The target is a plasmid stabilization system family protein from the Brucella/Ochrobactrum group, possibly a single domain of it. Its site combines hydrophobic patches (I20 and F31; L56, V62, L69 and L91) with arginines (R27, R53, R64, R67, R89).

Target sequence: MTPFIRPAAQADLIEIGDYIAIDNPDRALSFIAEFKALIFSAIAVRPDSFPARPDLGEGLRVARHHRYLVFFTHNAERIEVLRILHGARDLQSILN

Starting antibody Fv: VH: EVQLLESGGGLVQPGGSLRLSCAASGFTFSRFEMSWVRQAPGKGLEWVSAISEHRGRTYYADSVKGRFTISRDNSKNTLYLQMNSLRAEDTAVYYCVKQGGDYEPDSEENQQSWGRGTTVTVSS VL: QSVLTQPPSVSEAPGQRVTIACSGSSSKSVILDLSWYQQLPGKAPTLLIYYEDERPSGVSDRFSGSKSGTSASLAISGLQSEDEADYYCAAVEVSKSIQVFGGGTKVTVL

Predicted structure:
């Protein structure tokens, strides 16, 4: 099942990459590739192996990559990646 | 080696102001979130404020919001806490804290570090 | 009115296991990134556990963390006299984007 990355999560990836690229452009590219591998290899293959977080939102699951959290939903029809947020900086947006 | 050295504490009257500084070395300062945590005499830890490395966002505990301002100068590797309208309950040791790294493998630079603290006493 | 509630003290004999609870104090409090700190007498705190159950390099595997919902636990196995300290849980309170500490737990080795 191919995950759909919502526009907000795509923007999150761009921001993360741009932030890292200020100091380390090669690491920015590899870090974004690691997120893509997490989404399109690990989450896509075994979405139920990632913790459910109903306290953060109904149907919500979370995959951690370093200090970042990939928020996604999963049902029988599709997997959607909603946001990719830094745990300390942007958590409030997942409540809204 | 990561080092954090706080300064600027002292004795001040209620309603007064102090500016705390934390001189940082041994790591790329601009890449890390920094925070202040305080501990009143004989009491537990209380988080005070944080400033992110990303976009310089600032966060404050309700007890200090509107009175304290966190800032950083990446060119001087220094974290600041401007404390205004000080109250007796602000009396504490103030710790400078470097948070752990966001995206690099475990290394000494990416581990959380605490300074030794600087003492603020607000008393008449 | 801490968002995170800890018992004020726990004690156990040397060599035994002690467990410290940390729980959310309100059903409206959403917490993330739960961590545990040790503060030896007269010292600055040190990080023992981050992300609920991860240990930094150099922290003994006698320390372990777990979390279920809004409740979390630090366990110290093989209790030793040098483990006498204050222990704090901490987390990010999501609705306000702030960090909070529990009230702390004094561990006494009998």
């Amino acid at each position: 099942m191919t995950p759909f990355i919502r526009p907000a999560a795509q923007a999150d990836l761009i921001e993360i990459g741009d932030y890292i690229a200020i100091d380390n452009p090669d690491r920015a590219l590899s870090f974004i590739a690691e997120f893509k591998a997490l989404i399109f290899s690990a989450i896509a293959v075994r979405p139920d192996s990632f913790p459910a977080r109903p306290d953060l939102g109904e149907g919500l699951r979370v995959a951690r990559h370093h200090r970042y959290l990939v928020f996604f939903t999963h049902n029988a029809e599709r997997i959607e990646v909603l946001r990719i947020l830094h745990g300390a900086r942007d958590l409030q947006s997942i409540l809204n | 080696e990561v080092q954090l050295l706080e300064s600027g504490g002292g004795l001040v009257q209620p309603g007064g102001s102090l500016r705390l500084s934390c001189a940082a070395s041994g790591f790329t300062f601009s890449r890390f979130e920094m925070s202040w945590v305080r501990q009143a005499p004989g009491k537990g830890l209380e988080w005070v404020s944080a400033i992110s490395e990303h976009r310089g966002r600032t966060y404050y505990a309700d007890s200090v919001k509107g009175r304290f301002t966190i800032s950083r100068d990446n060119s001087k590797n220094t974290l600041y806490l401007q404390m205004n309208s000080l109250r007796a309950e602000d009396t504490a040791v103030y710790y400078c804290v470097k948070q752990g790294g966001d995206y690099e493998p475990d290394s000494e630079e990416n581990q959380q570090s605490w300074g030794r603290g600087t003492t603020v006493t607000v008393s008449s | 009115q801490s968002v995170l509630t800890q018992p004020p003290s726990v004690s156990e004999a040397p060599g035994q296991r002690v467990t410290i609870a940390c729980s959310g104090s309100s059903s409206k409090s959403v917490i993330l990134d739960l961590s545990w700190y040790q503060q030896l007498p007269g010292k600055a705190p040190t990080l023992l556990i981050y992300y609920e159950d991860e240990r930094p390099s150099g922290v003994s595997d006698r320390f372990s963390g777990s979390k279920s919902g809004t409740s979390a636990s630090l366990a110290i196995s093989g209790l030793q006299s040098e483990d006498e300290a204050d222990y704090y849980c901490a987390a990010v309170e999501v609705s306000k984007s702030i960090q909070v500490f529990g009230g702390g737990t004094k561990v006494t080795v009998l």

Numbering is sequential along each chain. Binder residues carry VH or VL, and all others are the target's. Every structure and outcome here came from computation, and nothing was measured in an assay. Each variant was compared with the template, the best design up to that point.

VL Y51->H + VL V94->L gave lower predicted affinity. In the template, VL Y51 lay against R64 and R67, and VL V94 against L91 and L95. The variant could not be placed reliably, so contacts offered no explanation.

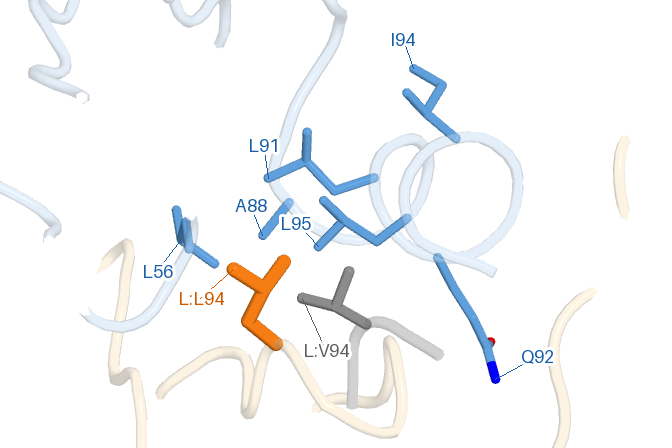
VL V94->L near L91 and L95, with the old side chain gray, the new one orange and target residues blue. Dashes in these pictures mark polar contacts in a single prediction; the text goes by what most predictions agree on, which may be fewer bonds.

With VL Y51->W + VL V94->F + VL S97->L, predicted affinity was also lower. All three side chains grew, including VL S97, which had only grazed Q92. Crowding was possible, but the binding mode was too uncertain to tell.

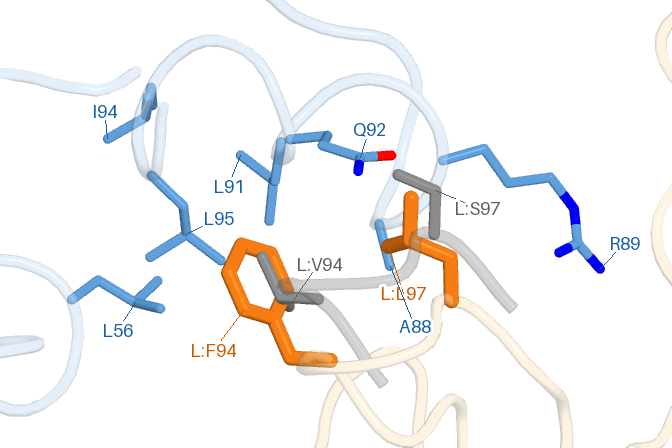
VL V94->F + VL S97->L near R89, L91, Q92 and L95.

VH H54->F + VH D102->A raised predicted affinity and became the template. In CDR-H2, VH H54 had rested on Y19, and phenylalanine also reached E15, I16 and H86. In CDR-H3, alanine gave up the aspartate's salt bridges to R67 and R89 and its hydrogen bond to H86, but kept the backbone bond to R67. VH E53 left R89 and took over R67 and H86. Broader packing and this handover may have outweighed the losses, though neither mutation was tested alone.

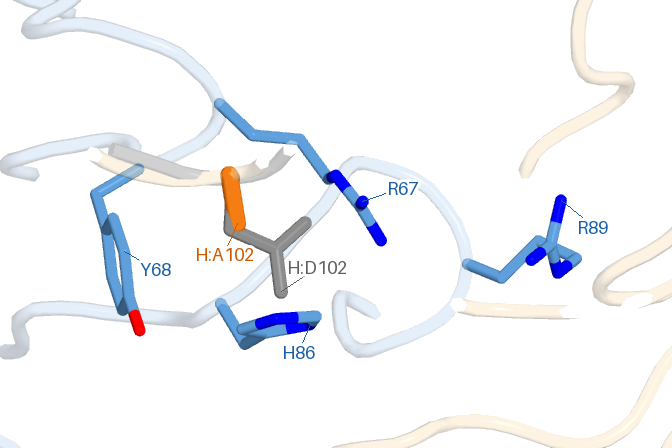
VH D102->A with R67, Y68, H86 and R89.

VH R55->W + VH Y103->F left predicted affinity about the same, and the template stayed. Tryptophan traded a salt bridge to E15 for packing on E15, D18, Y19 and I22, while VH R57 picked up E15. Phenylalanine stayed on I20 and F31, its backbone bonding to H66 instead of R27. Gains and losses may have cancelled.

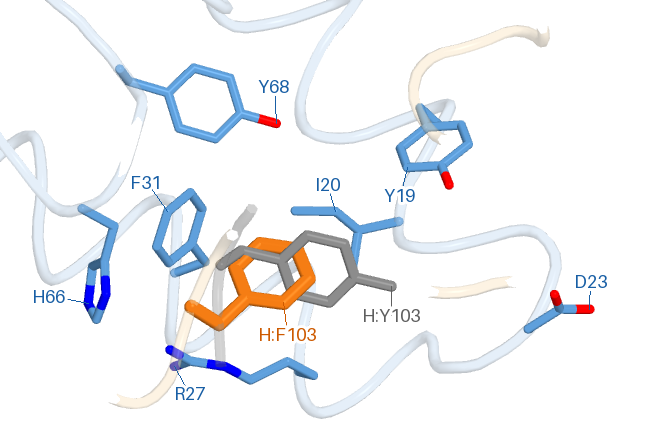
VH Y103->F with I20, R27, F31 and H66.

Predicted affinity was higher with VH Y59->W, which was carried forward. This CDR-H2 tyrosine had packed on R89 and hydrogen-bonded to D90, and tryptophan kept only the packing. Its larger ring may cover the arginine better. The VH E104 backbone also gained a bond to H66.

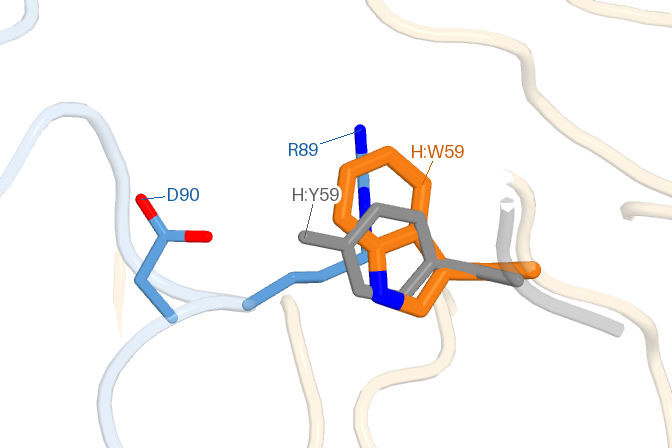
VH Y59->W beside R89 and D90.

VH R57->I + VH Y103->A lowered predicted affinity. Isoleucine lost the salt bridge to D90 and found no lasting partner. Alanine still touched I20 and F31 but let go of R27, and its CDR-H3 neighbours lost their backbone bonds to R67 and H66. Either the missing charge or a loosened loop could have been responsible.

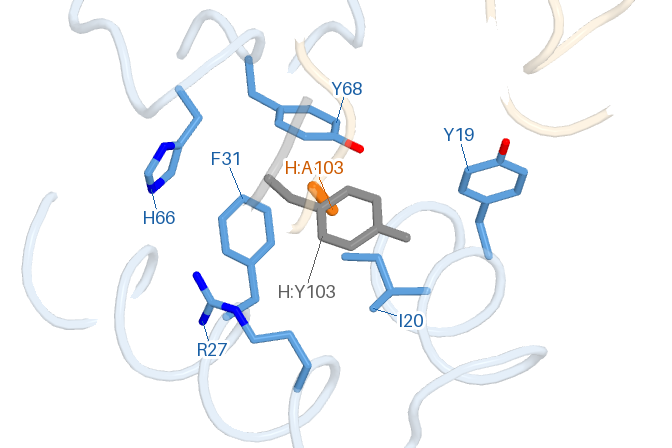
VH Y103->A with I20, R27 and F31.

VH S30->R made little difference to predicted affinity and was not kept. The CDR-H1 serine had just brushed Y19, whereas arginine formed a salt bridge with D23. Ion pairs at an interface's edge often add little, since water competes for both charges.

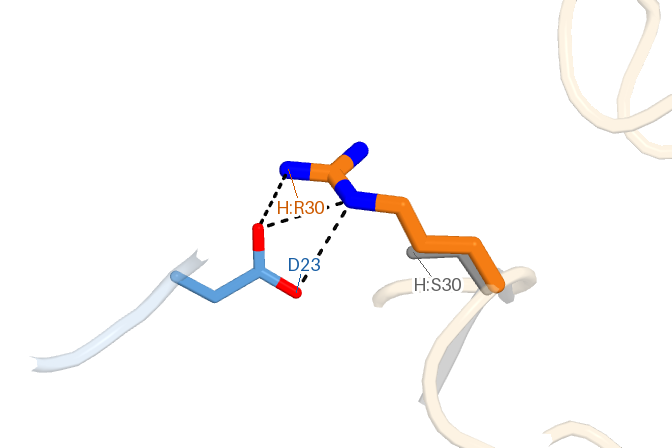
VH S30->R beside D23.

VL L32->F had higher predicted affinity and became the template. The CDR-L1 leucine had touched R53, A88 and L91. Phenylalanine kept these and reached L56, V62 and L69, suggesting that it filled a hydrophobic pocket the leucine had left partly empty.

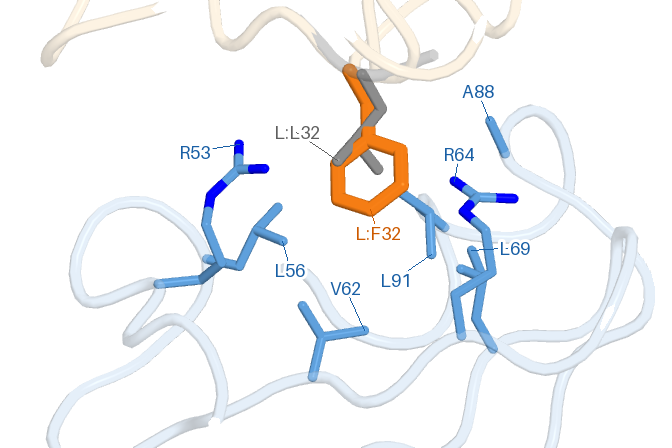
VL L32->F among R53, L56, V62, L69, A88 and L91.

For VH E33->K + VL F32->E + VL S95->H, predicted affinity was far lower. No dependable complex emerged, so reasons could only be inferred from the template. Lysine reversed a charge that had paired with R89, and glutamate put a charge where the ring had filled the hydrophobic pocket. The effect of replacing VL S95, whose backbone had bonded to Q92, was unclear.

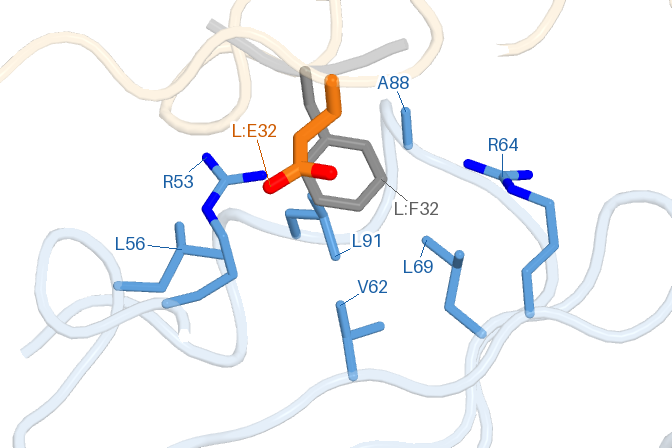
VL F32->E near L56, V62, L69 and L91, with the variant laid onto the earlier design's pose.

VH Y103->I + VH P105->E + VL V92->I gave higher predicted affinity, and all three were carried forward. VH I103 preserved the tyrosine's contacts with I20, R27 and F31, and VL I92 sat on A88 and R89 as valine had. VH P105 had scarcely met H66, whereas glutamate formed a salt bridge with R27, despite lying near the like-charged E34. The backbone bond to R67 moved from VH A102 to VH G101, and VH E33 gained a salt bridge to R67. The new ion pairs may have helped, but no mutation could be credited individually.

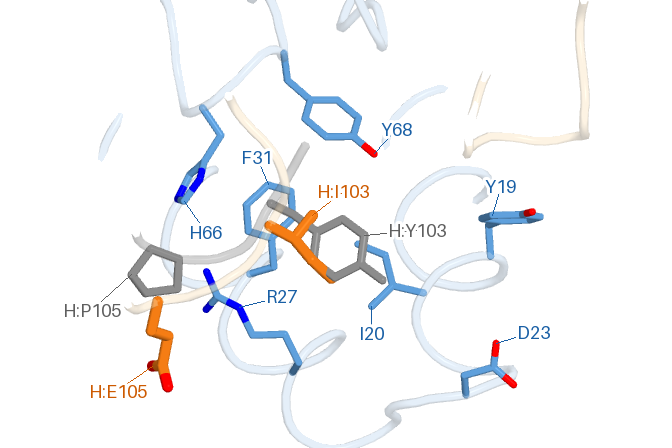
VH Y103->I + VH P105->E with I20, R27, F31 and H66.

Predicted affinity fell with VH E53->D. The shorter acid still paired with R67 and bonded to Y19, but no longer reached H86. R67 also lost its links to VH E33 and VH G101. Glutamate's length seemed to matter to this network.

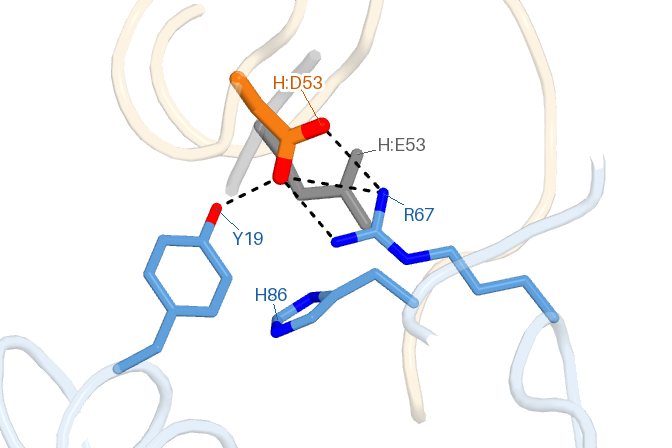
VH E53->D with Y19, R67 and H86.

VH E104->D likewise had lower predicted affinity. Glutamate had made only glancing contact with R27 and H66, and aspartate gained a salt bridge to R27. However, VH E33 lost R67, and the backbone bond to R67 returned from VH G101 to VH A102. That rearrangement may have cost more than the new pair supplied.

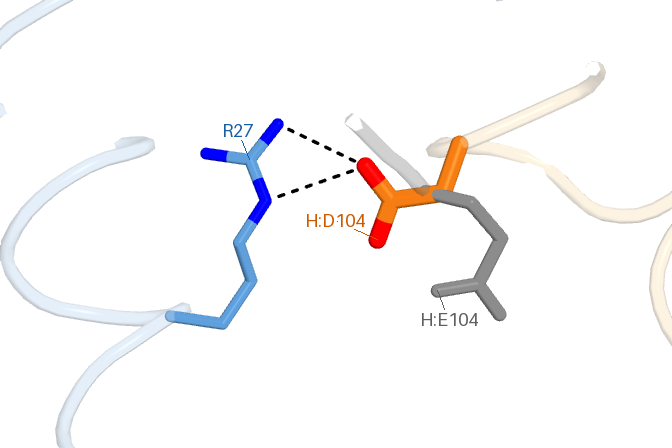
VH E104->D beside R27.

With VH G101->Y, predicted affinity dropped sharply. Tyrosine packed against R67 but lost glycine's backbone bond to it, and VH E105 came away from R27. The CDR-H3 loop probably needed glycine's small size or flexibility to sit closely here.

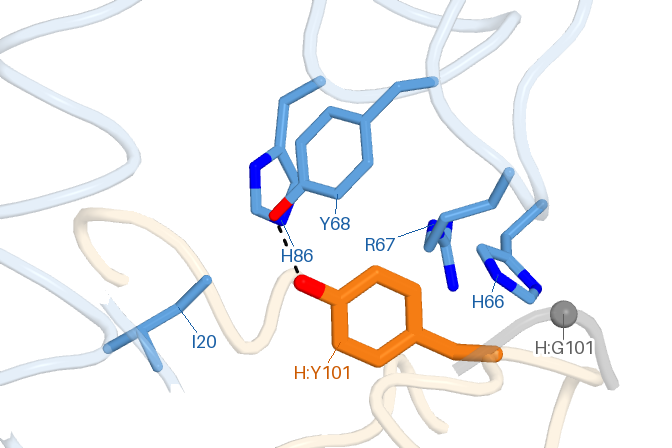
VH G101->Y with H66, R67, Y68 and H86.

VH E53->D + VH R57->K + VH E104->D produced far lower predicted affinity. The Fv settled into a different pose. VH D53 paired with R61 instead of R67, VH K57 lay on D48 rather than pairing with D90, and VH D104 met R53, L69 and A88. Each aspartate had already been unfavorable alone, so preserving charge was apparently not enough. The lysine's share was unknown.

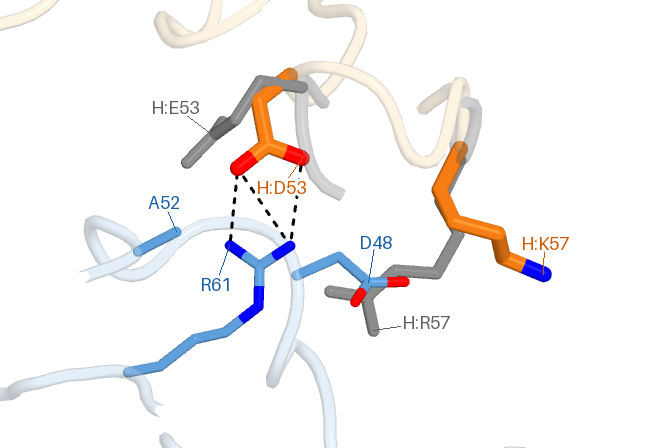
VH E53->D + VH R57->K near D48, A52 and R61, with the old binder laid onto the new pose.

VH F54->L + VL Y51->F made predicted affinity much lower. Leucine kept E15 but lost the ring's packing on Y19 and H86, and neighbouring VH E53 let go of Y19 and R67. In CDR-L2, VL F51 lacked tyrosine's hydroxyl and bonded to R64 through the backbone, while packing on R64, R67 and L69. Weaker CDR-H2 anchoring was a plausible cause, but the two effects were not separated.

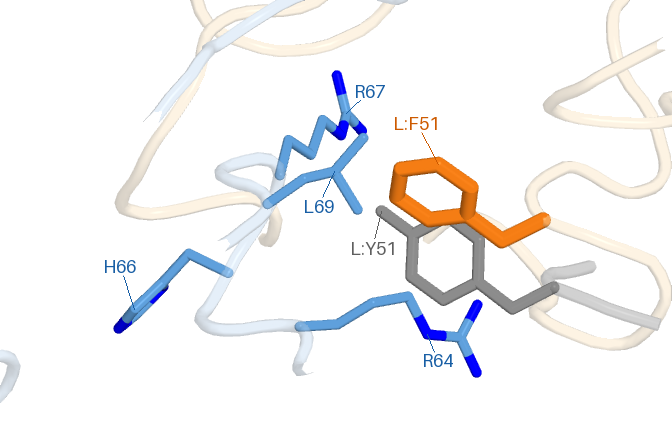
VL Y51->F with R64, H66, R67 and L69.

The best design carried VH H54->F + VH Y59->W + VH D102->A + VH Y103->I + VH P105->E + VL L32->F + VL V92->I. Its predicted affinity was far higher than the starting Fv's, and its interface was modelled with confidence.

Final sequence: VH: EVQLLESGGGLVQPGGSLRLSCAASGFTFSRFEMSWVRQAPGKGLEWVSAISEFRGRTWYADSVKGRFTISRDNSKNTLYLQMNSLRAEDTAVYYCVKQGGAIEEDSEENQQSWGRGTTVTVSS VL: QSVLTQPPSVSEAPGQRVTIACSGSSSKSVIFDLSWYQQLPGKAPTLLIYYEDERPSGVSDRFSGSKSGTSASLAISGLQSEDEADYYCAAIEVSKSIQVFGGGTKVTVL

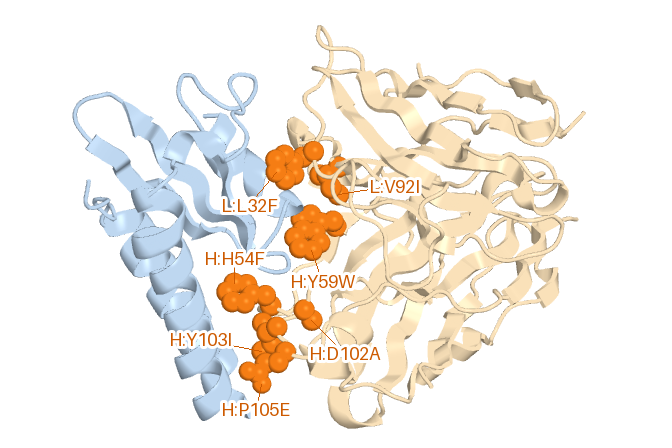
The whole final complex, with the target pale blue, the binder pale orange and side chains that differ from the start as orange spheres.

Against this target, the predictions favored large aromatics in two places, each supported by a single mutation: VL F32 in the pocket lined by L56, V62, L69 and L91, and VH W59 on R89. Combined changes also supported phenylalanine at VH 54 against Y19 and H86, a small VH 102, and a hydrophobic side chain larger than alanine at VH 103 on I20 and F31.

Around this packing, the preferred design met the target's arginines with acids: VH E33 and VH E53 at R67, VH E105 at R27, and VL D33 at R64. VH R57 paired with D90. VL Y51 stayed on R64, and every variant replacing it fared worse, though always alongside other mutations.

The predictions argued against shortening VH E53 or VH E104, putting bulk at VH G101 and, less directly, charging the VL 32 pocket or reversing the charge of VH E33. An added salt bridge did not guarantee higher predicted affinity, especially when the bonds around R67 were disturbed.